The target is a CBS domain protein from Propionibacteriales, possibly one domain of a longer chain.

Target sequence: MTLVREVMTAGPIGLPEDATLTDAAREMRSKNVGALFTFSDTGVRGMVTDRDIVVRGLAEGADPDTTPVQDVASESLVTVQASSSTDEAARLMQEQGVRRLPVVDGDEVVGLVSLEDLAAR

Starting nanobody (VHH), numbered sequentially along the chain, as is the target: QVQLQESGGGLVQAGGSLRLSCAASAADFDHRPFGWYRQAPGKERAAAAAAMISDGQFAADSVKGRFTISRDNAKNTVYLQMNSLKPEDTAVYYCAAIGLGIGTSNYWGQGTQVTVSS

Folding the sequences together gives this model.
């Protein structure tokens, strides 16, 4: 049994909630990830994906150089435990129609797992 | 269990530079995002530079190009390099460690005063 923490991208990779869509796209490229956490003065607030930027941002005519990332982010997160099996993570991704999940240990964000991570095992 | 102590504030003339330090006690320091916030007299606290350290940095428009956040993992210390200081930068500067529980509060230091004279 392979655990999520064994294949995940460790660390809460993200950016501030008021960074722009362009900032988010550049960070995704720099870190080679398709999703980022968003941070506020009260902690982790949500997550934004490359799909969110395209579908909720650009498709709606948003200016990527001025639109805050939080405008297109999700604040209701479906997560997976770091101690869960990779099979459970794959099942959740299929069930939710997503290719990436935030990984938590208890209540705290510890990483991000993707379909690509699961395939590399 | 995260404790933060800022230092390096003081009085500086406009155009000058300061480097603030934030000594952190956190078991997950290497992966934890940190930010610097400031509160001017009579104002709400606002980001001076908010960044996830070791991975990148983001700065408020008013300080872009002038302020740089960095970290030294060997010393468990986060820095704010402030260049080309202006009187408008006068504030109490706070180090924050980002709370990683969804919807939970950040951890804050007690702040260090920066005063920029004309």
């Amino acid at each position: 049994m392979t655990l999520v923490r064994e294949v995940m991208t460790a660390g809460p990779i993200g950016l501030p909630e008021d960074a722009t869509l362009t900032d988010a796209a550049r960070e995704m490229r720099s870190k080679n990830v398709g999703a980022l956490f968003t941070f506020s003065d009260t902690g982790v607030r949500g997550m934004v994906t490359d799909r969110d930027i395209v579908v909720r941002g650009l498709a709606e005519g948003a200016d990527p150089d001025t639109t805050p990332v939080q405008d297109v982010a999700s604040e209701s997160l479906v997560t997976v435990q770091a101690s869960s099996s990779t099979d459970e993570a794959a099942r959740l991704m299929q069930e939710q129609g997503v290719r990436r999940l935030p990984v938590v240990d208890g209540d705290e964000v510890v990483g991000l797992v993707s379909l690509e991570d699961l395939a590399a095992r | 269990q995260v404790q933060l102590q800022e230092s390096g504030g003081g009085l500086v003339q406009a155009g000058g530079s300061l480097r603030l330090s934030c000594a952190a006690s956190a078991a997950d320091f290497d992966h934890r995002p940190f930010g610097w916030y400031r509160q001017a007299p009579g104002k709400e606290r606002a980001a001076a530079a908010a960044a996830m350290i070791s991975d990148g940095q983001f700065a408020a428009d008013s300080v872009k190009g002038r302020f740089t956040i960095s970290r030294d993992n060997a010393k468990n210390t986060v820095y704010l390099q402030m260049n080309s200081l202006k009187p408008e930068d006068t504030a109490v500067y706070y180090c924050a460690a980002i709370g990683l529980g969804i919807g939970t509060s950040n951890y804050w230091g007690q702040g260090t005063q920066v005063t920029v004279s004309s």

All structures and binding effects described here come from computation, and none has been measured.

The first mutant carries Gly101→Tyr in CDR3 of the nanobody and is predicted to bind more weakly than the starting design, which serves as the initial template. Gly101 only grazes the target's Asp107 and Glu108, whereas the tyrosine lies against both and forms a hydrogen bond to Glu108. Elsewhere, the nanobody's Phe58 loses contact with the target's Asp23. The local gains evidently do not pay off, perhaps because the loop relies on the flexibility of glycine or because the ring shifts the rest of the binder.

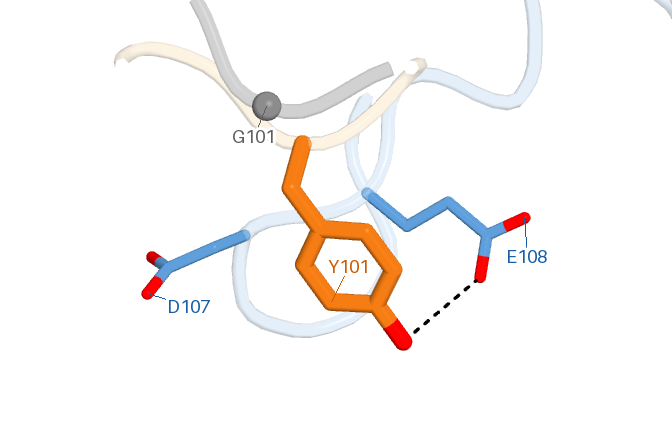
Gly101→Tyr, with the old residue in gray, the new side chain in orange and the target's Asp107 and Glu108 in blue. In every panel, a dashed line is a polar contact in that particular model; the text follows the consensus of the predictions, so the two can differ.

Asn106→Asp, also in CDR3, is predicted to weaken binding greatly. In the template, Asn106 hydrogen-bonds to the backbone of the target's Ser40, Asp41 and Gly43 and rests against Asp41 and Thr42. The mutant cannot be placed reliably on the target, so its contacts are unknown. Aspartate has nearly the same shape as asparagine, but it lacks the amide NH₂ that can donate hydrogen bonds to backbone carbonyls, and it would bring a negative charge close to the target's Asp41. Either difference could be responsible.

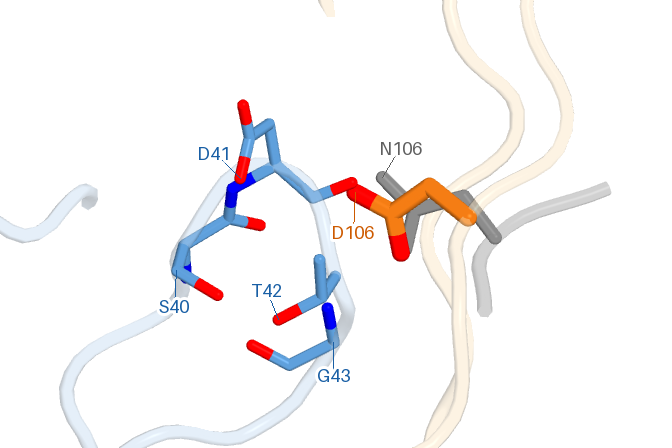
Asn106→Asp beside the target loop formed by Ser40, Asp41, Thr42 and Gly43.

With Leu100→Ser in CDR3, the nanobody is a far poorer predicted binder. Leu100 sits against the target's Pro12 and Glu108, while its main chain hydrogen-bonds to that of the target's Val109. No dependable binding mode emerges for the serine mutant. Serine could in principle keep the main-chain bond, so the likelier cause is the exchange of a sizeable nonpolar side chain for a small polar one.

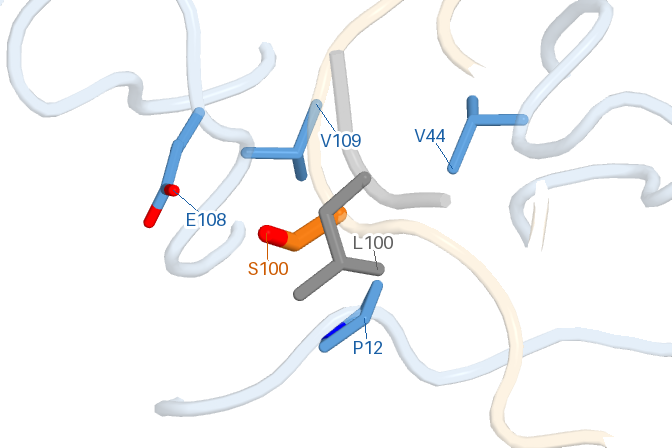
Leu100→Ser, shown with the target's Pro12, Val44, Glu108 and Val109.

Leu100→Met is expected to give a weaker binder than the template. Methionine preserves the main-chain bond to the target's Val109 and the contact with Pro12, but it leans on Val109 in place of Glu108. Hydrophobic character alone therefore seems insufficient. The branched, less flexible leucine may fit this site more closely and lose less freedom on binding.

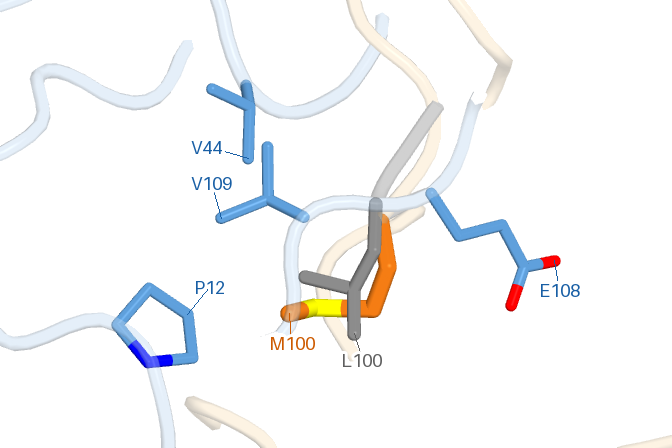
Leu100→Met among the target's Pro12, Val44, Glu108 and Val109.

Removing the same side chain altogether, by Leu100→Gly, is predicted to weaken binding sharply. The main-chain bond to the target's Val109 survives, but the contacts of residue 100 with Pro12 and Glu108 disappear, and the neighboring Gly99 loses its main-chain bond to the target's Val44. A new salt bridge between the nanobody's Arg32 and the target's Glu108 does not compensate. This suggests that leucine both covers target surface and helps hold CDR3 in position. The template remains the starting design.

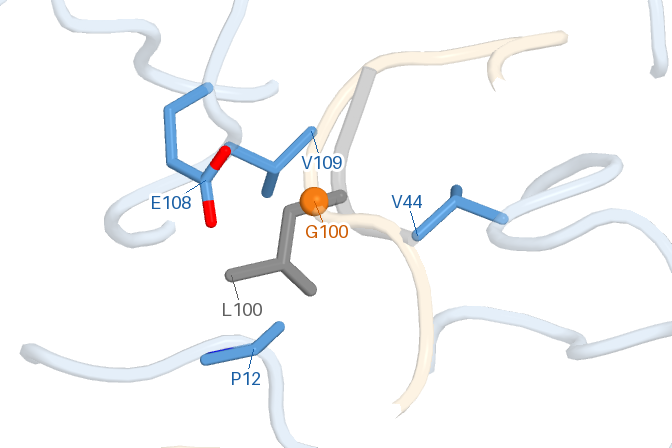
Leu100→Gly, with the target's Pro12, Val44, Glu108 and Val109 displayed.

The Phe58→Trp mutant, altered in CDR2, is predicted to bind more tightly. Phe58 lies against the target's Leu15, Pro16 and Asp23. Tryptophan keeps these contacts, reaches Ala19 as well and forms a hydrogen bond to Asp23, a helix residue. The indole appears well matched to this mixed surface, offering a broad face to the nonpolar residues and an NH donor to the carboxylate. This mutant becomes the template.

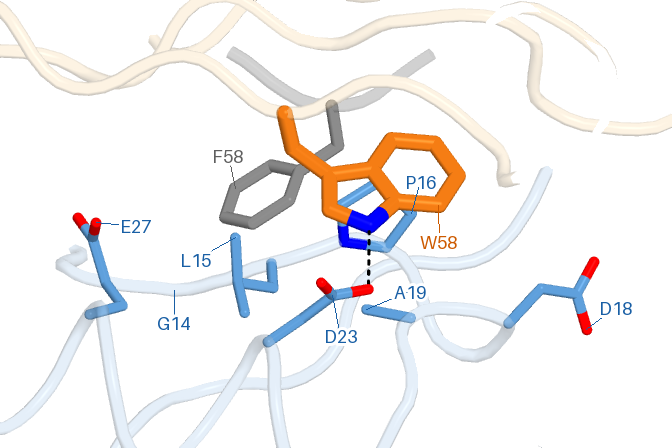
Phe58→Trp and the surrounding target residues, including Leu15, Pro16, Ala19 and Asp23.

Gly56→Ser, nearby in CDR2, is predicted to strengthen binding relative to the Trp58 template. The glycine makes only marginal contact with Glu27 and Lys31 of the target helix, whereas serine forms a hydrogen bond to Glu27. The rest of the loop also engages: the nanobody's Ile53 meets the target's Leu15, and Ser54 touches the target's Ile13 and bonds to the backbone of Pro12. In exchange, the nanobody's Pro33 and Ile98 lose contact with the target's Pro12 and Gly43, respectively. The benefit may come from both the new bond and a better-seated CDR2. Ser56 joins Trp58 in the template.

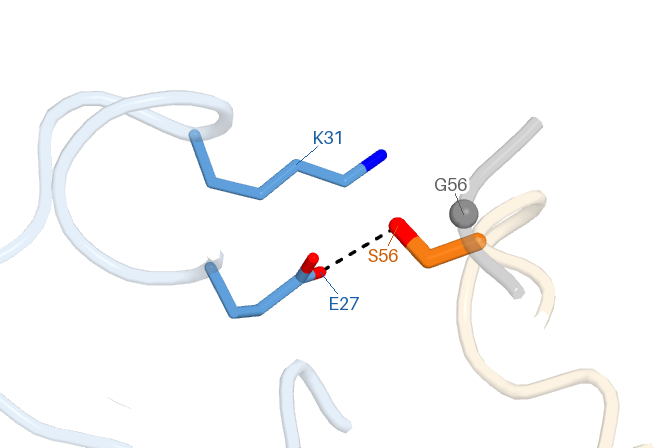
Gly56→Ser facing the target's Glu27 and Lys31.

Ile53→Leu in CDR2 yields a poorer predicted binder. Ile53 nestles against the target's Gly14, Leu15 and Phe39, but its isomer makes no persistent contact. The adjacent Ser54 also loses its hold on the target's Pro12 backbone and Ile13. The nanobody's Pro33 regains the target's Pro12 and Ser56 bonds to the target's Lys31, without making up the difference. Because leucine is similar in size and hydrophobicity, the result points to shape, possibly the β-branching of isoleucine.

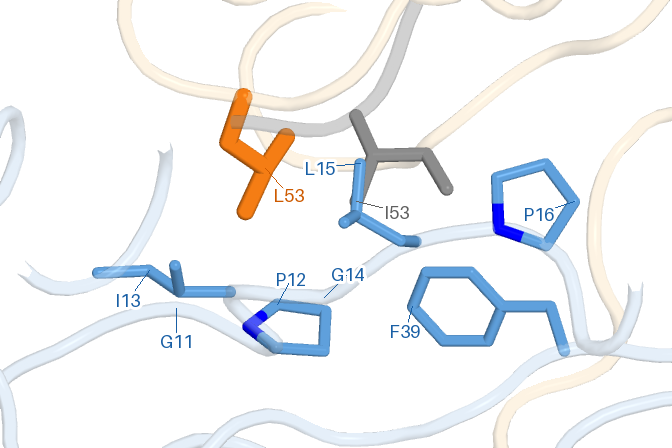
Ile53→Leu near the target's stretch from Gly11 to Pro16 and its Phe39.

Ile53→Pro is likewise predicted to weaken binding. Proline keeps no lasting contact with the target, and Ser54 loses the same interactions as in the leucine mutant. The binder settles differently, with its Ala47 replacing Ala51 against the target's Pro16 and its Pro33 meeting the target's Pro12 and Phe39. Proline restricts the backbone, but the similar losses with leucine suggest a shared cause: neither residue seats this part of CDR2 as isoleucine does. Ile53 is retained.

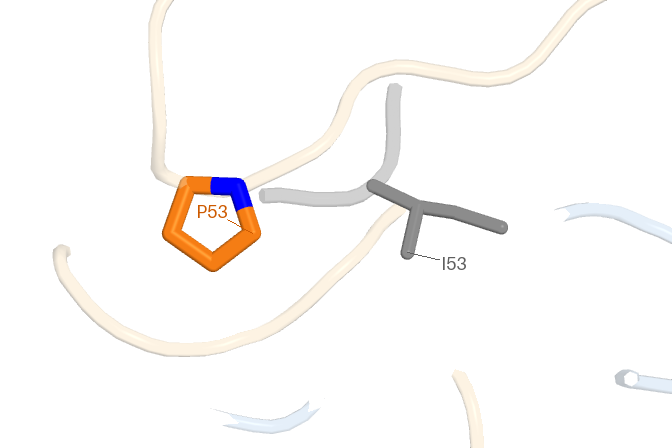
Ile53→Pro, with the old binder superimposed on the new pose and no target residue near enough to be drawn.

Trp58→Tyr leaves predicted binding essentially unchanged. Tyrosine still covers the target's Leu15, Pro16 and Ala19, although it neither touches Asp23 nor bonds to it. That bond is thus apparently dispensable in this template. Reaching Ala19, which tryptophan and tyrosine do and the original phenylalanine does not, may matter more, though the comparison with phenylalanine was made before Ser56 was introduced. The template keeps Trp58.

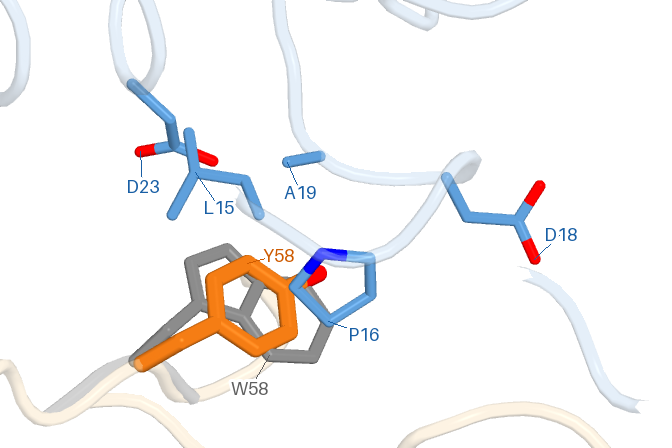
Trp58→Tyr alongside the target's Leu15, Pro16, Asp18, Ala19 and Asp23.

Asn106→Asp, now made in the template containing Ser56 and Trp58, is again predicted to weaken binding, though less severely than before. This time a binding mode can be modelled. Aspartate keeps a hydrogen bond to the backbone of the target's Gly43, and it touches Asp41 and pairs with it through the main chain, but the bond to Ser40 is gone. CDR3 rearranges, with Gly101 bonding to the backbone of the target's Val44 and Ile102 moving from the target's Asp107 and Val109 to Val44 and Leu77. The framework residue Tyr37 also leaves the target's Asp41. Both results are consistent with a preference for a neutral hydrogen-bond donor at this acidic loop.

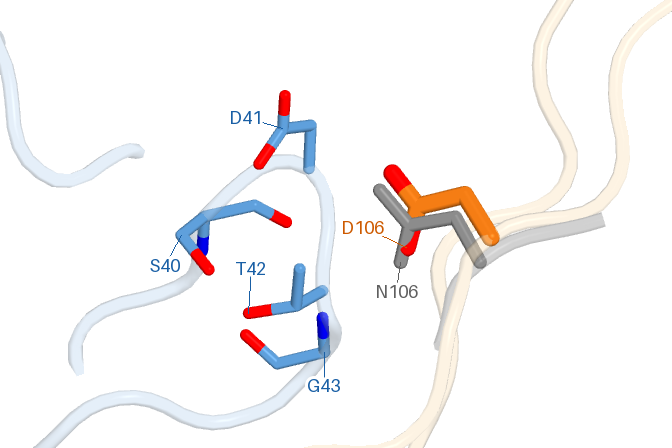
Asn106→Asp with the target's Ser40, Asp41, Thr42 and Gly43.

The Leu100→Arg mutant is expected to be a weaker binder. Arginine forms a salt bridge with the target's Glu108 and keeps the main-chain bond to Val109, but it gives up the contact with Pro12. The nanobody's Gly101 and Ile102 shift toward the target's Val44, with Ile102 also reaching Leu77, while Tyr37 parts from the target's Asp41 and Ser54 loses its bond to the target's Pro12 backbone. An exposed salt bridge competes with water and may be worth less than the nonpolar fit of leucine, which stays in the template.

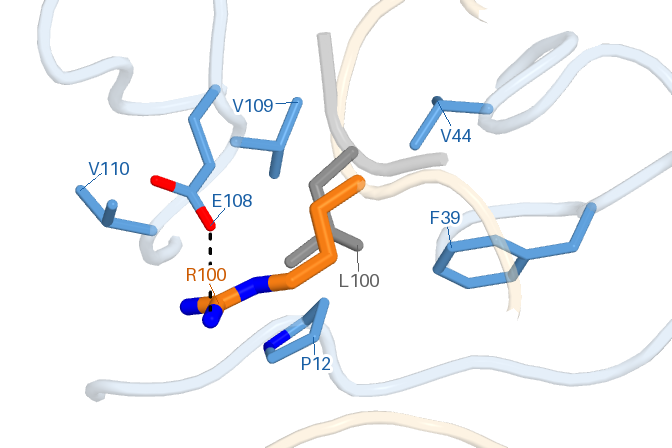
Leu100→Arg amid target residues that include Pro12, Val44, Glu108 and Val109.

Ser105→Gln in CDR3 has no appreciable effect on predicted binding. Serine just brushes the target's Thr42, and the longer glutamine rests against it without adding a hydrogen bond. The position probably lies at the rim of the interface, where a little more contact by a flexible polar side chain gains little. The mutation is not carried forward.

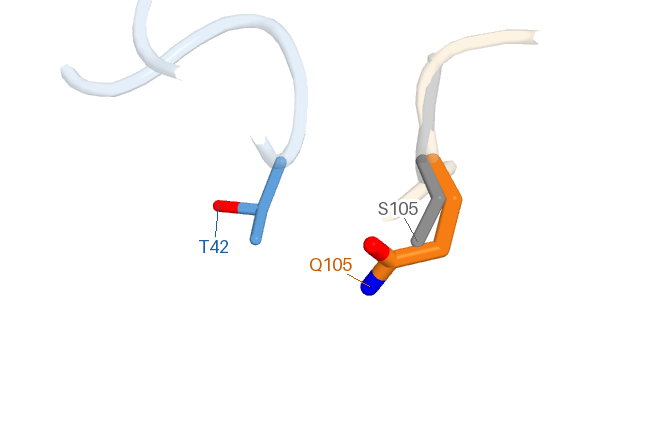
Ser105→Gln next to the target's Thr42.

Gly99→Glu, in the same loop, makes the nanobody a poorer predicted binder. Gly99 forms a main-chain hydrogen bond with the target's Val44. Glutamate loses this bond and places its carboxylate near that of the target's Glu108. Charge repulsion is a plausible cause, as is a side chain hindering the close approach of the backbones, and this mutant cannot distinguish between them.

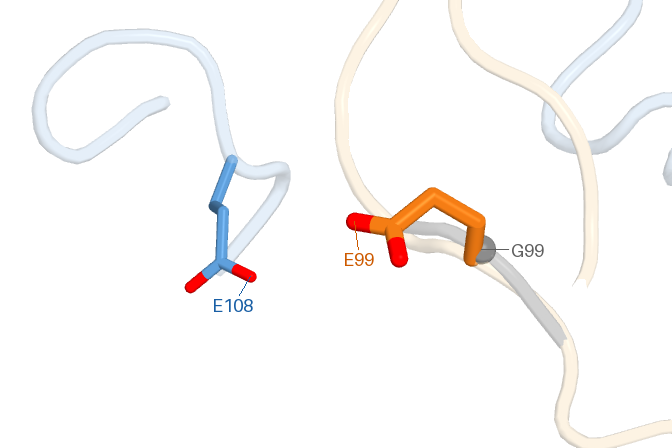
Gly99→Glu and the target's Glu108.

Ser54→Arg in CDR2 is predicted to strengthen binding. Ser54 bonds to the backbone of the target's Pro12, touches Ile13 and uses its own backbone to bond to the target's Lys31. Arginine instead bonds to the backbone of the target's Ala10 and lies alongside Lys31. The nanobody's Pro33 recovers contact with the target's Pro12 and Phe39, Ala50 takes over from Ala51 at the target's Pro16, and Ile53 leaves the target's Gly14 and Leu15. No salt bridge involving Arg54 appears, so the gain may reflect its reach and the resettling of nearby residues more than its charge. Arg54 is added to the template.

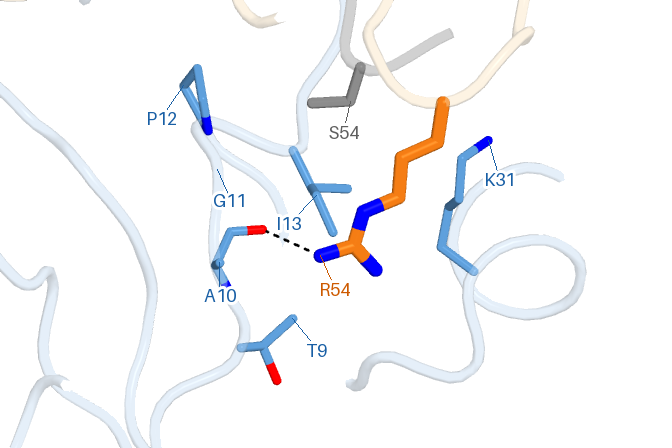
Ser54→Arg with the target's Thr9, Ala10, Gly11, Pro12, Ile13 and Lys31.

With Arg32→Gln in CDR1, the nanobody is predicted to bind more weakly. Arg32 only skims the target's Glu108, and glutamine has no sustained contact. In CDR3, Asn106 gains contact with the target's Asp41 while Ile102 loses the target's Leu77. These small changes do not readily explain the outcome, although a longer-range attraction between arginine and the acidic target surface could contribute. Arg32 is kept.

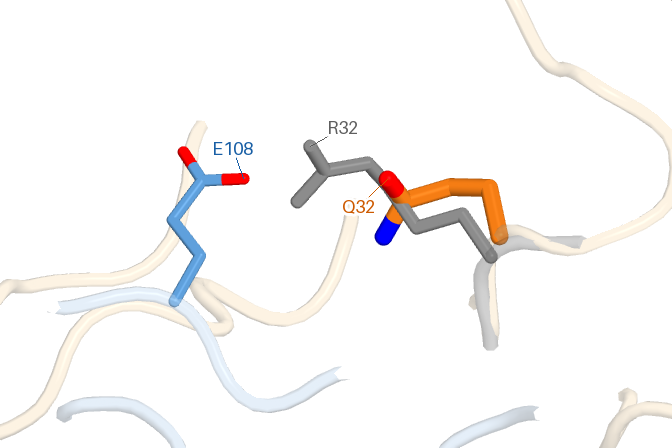
Arg32→Gln, shown with the target's Glu108.

The best design overall combines Ser54→Arg, Gly56→Ser and Phe58→Trp, all in CDR2. It is a much better predicted binder than the starting nanobody, and its interface is modelled with confidence.

Final sequence: QVQLQESGGGLVQAGGSLRLSCAASAADFDHRPFGWYRQAPGKERAAAAAAMIRDSQWAADSVKGRFTISRDNAKNTVYLQMNSLKPEDTAVYYCAAIGLGIGTSNYWGQGTQVTVSS

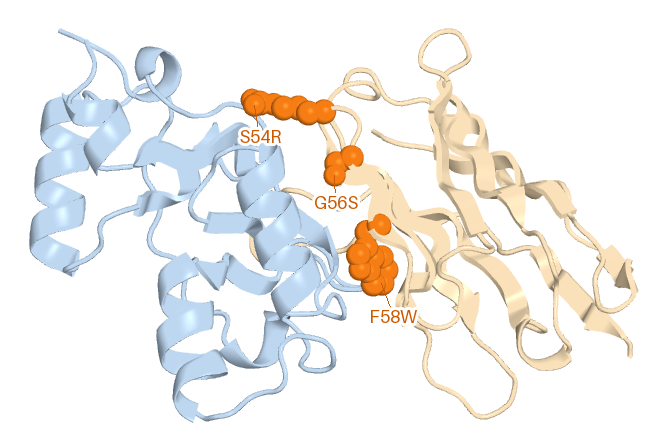
The final complex, with the target in pale blue, the nanobody in pale orange and the side chains that differ from the start as orange spheres.

Against this target, the predictions favor a CDR3 that pairs with exposed backbone. Gly99 and Leu100 form main-chain bonds with the target's Val44 and Val109, and leucine, which also covers the target's Pro12, is preferred to every replacement tried. Glycine is favored over tyrosine at binder position 101, and position 106 calls for a neutral amide that bonds to the backbone of the target's Ser40, Asp41 and Gly43. The nanobody's Pro33 and Ile98 against the target's Phe39, and its Tyr37, Arg45 and Trp108 around the target's Asp41, add to the modelled interface, but their importance is untested.

In CDR2, the predictions favor isoleucine at position 53, which finally rests on the target's Gly11, Pro12 and Ile13, and a long hydrogen-bond donor at 54 that reaches the backbone of the target's Ala10. Position 56 benefits from a small hydroxyl side chain, which in the final design bonds to both Glu27 and Lys31 of the target, and position 58 from tryptophan or tyrosine over the target's Pro16 and Ala19. Arginine is best retained at position 32 of CDR1. The predictions disfavor acidic side chains near the target's Asp41 or Glu108, small residues at binder position 100, and trading a well-fitted nonpolar contact for a surface salt bridge.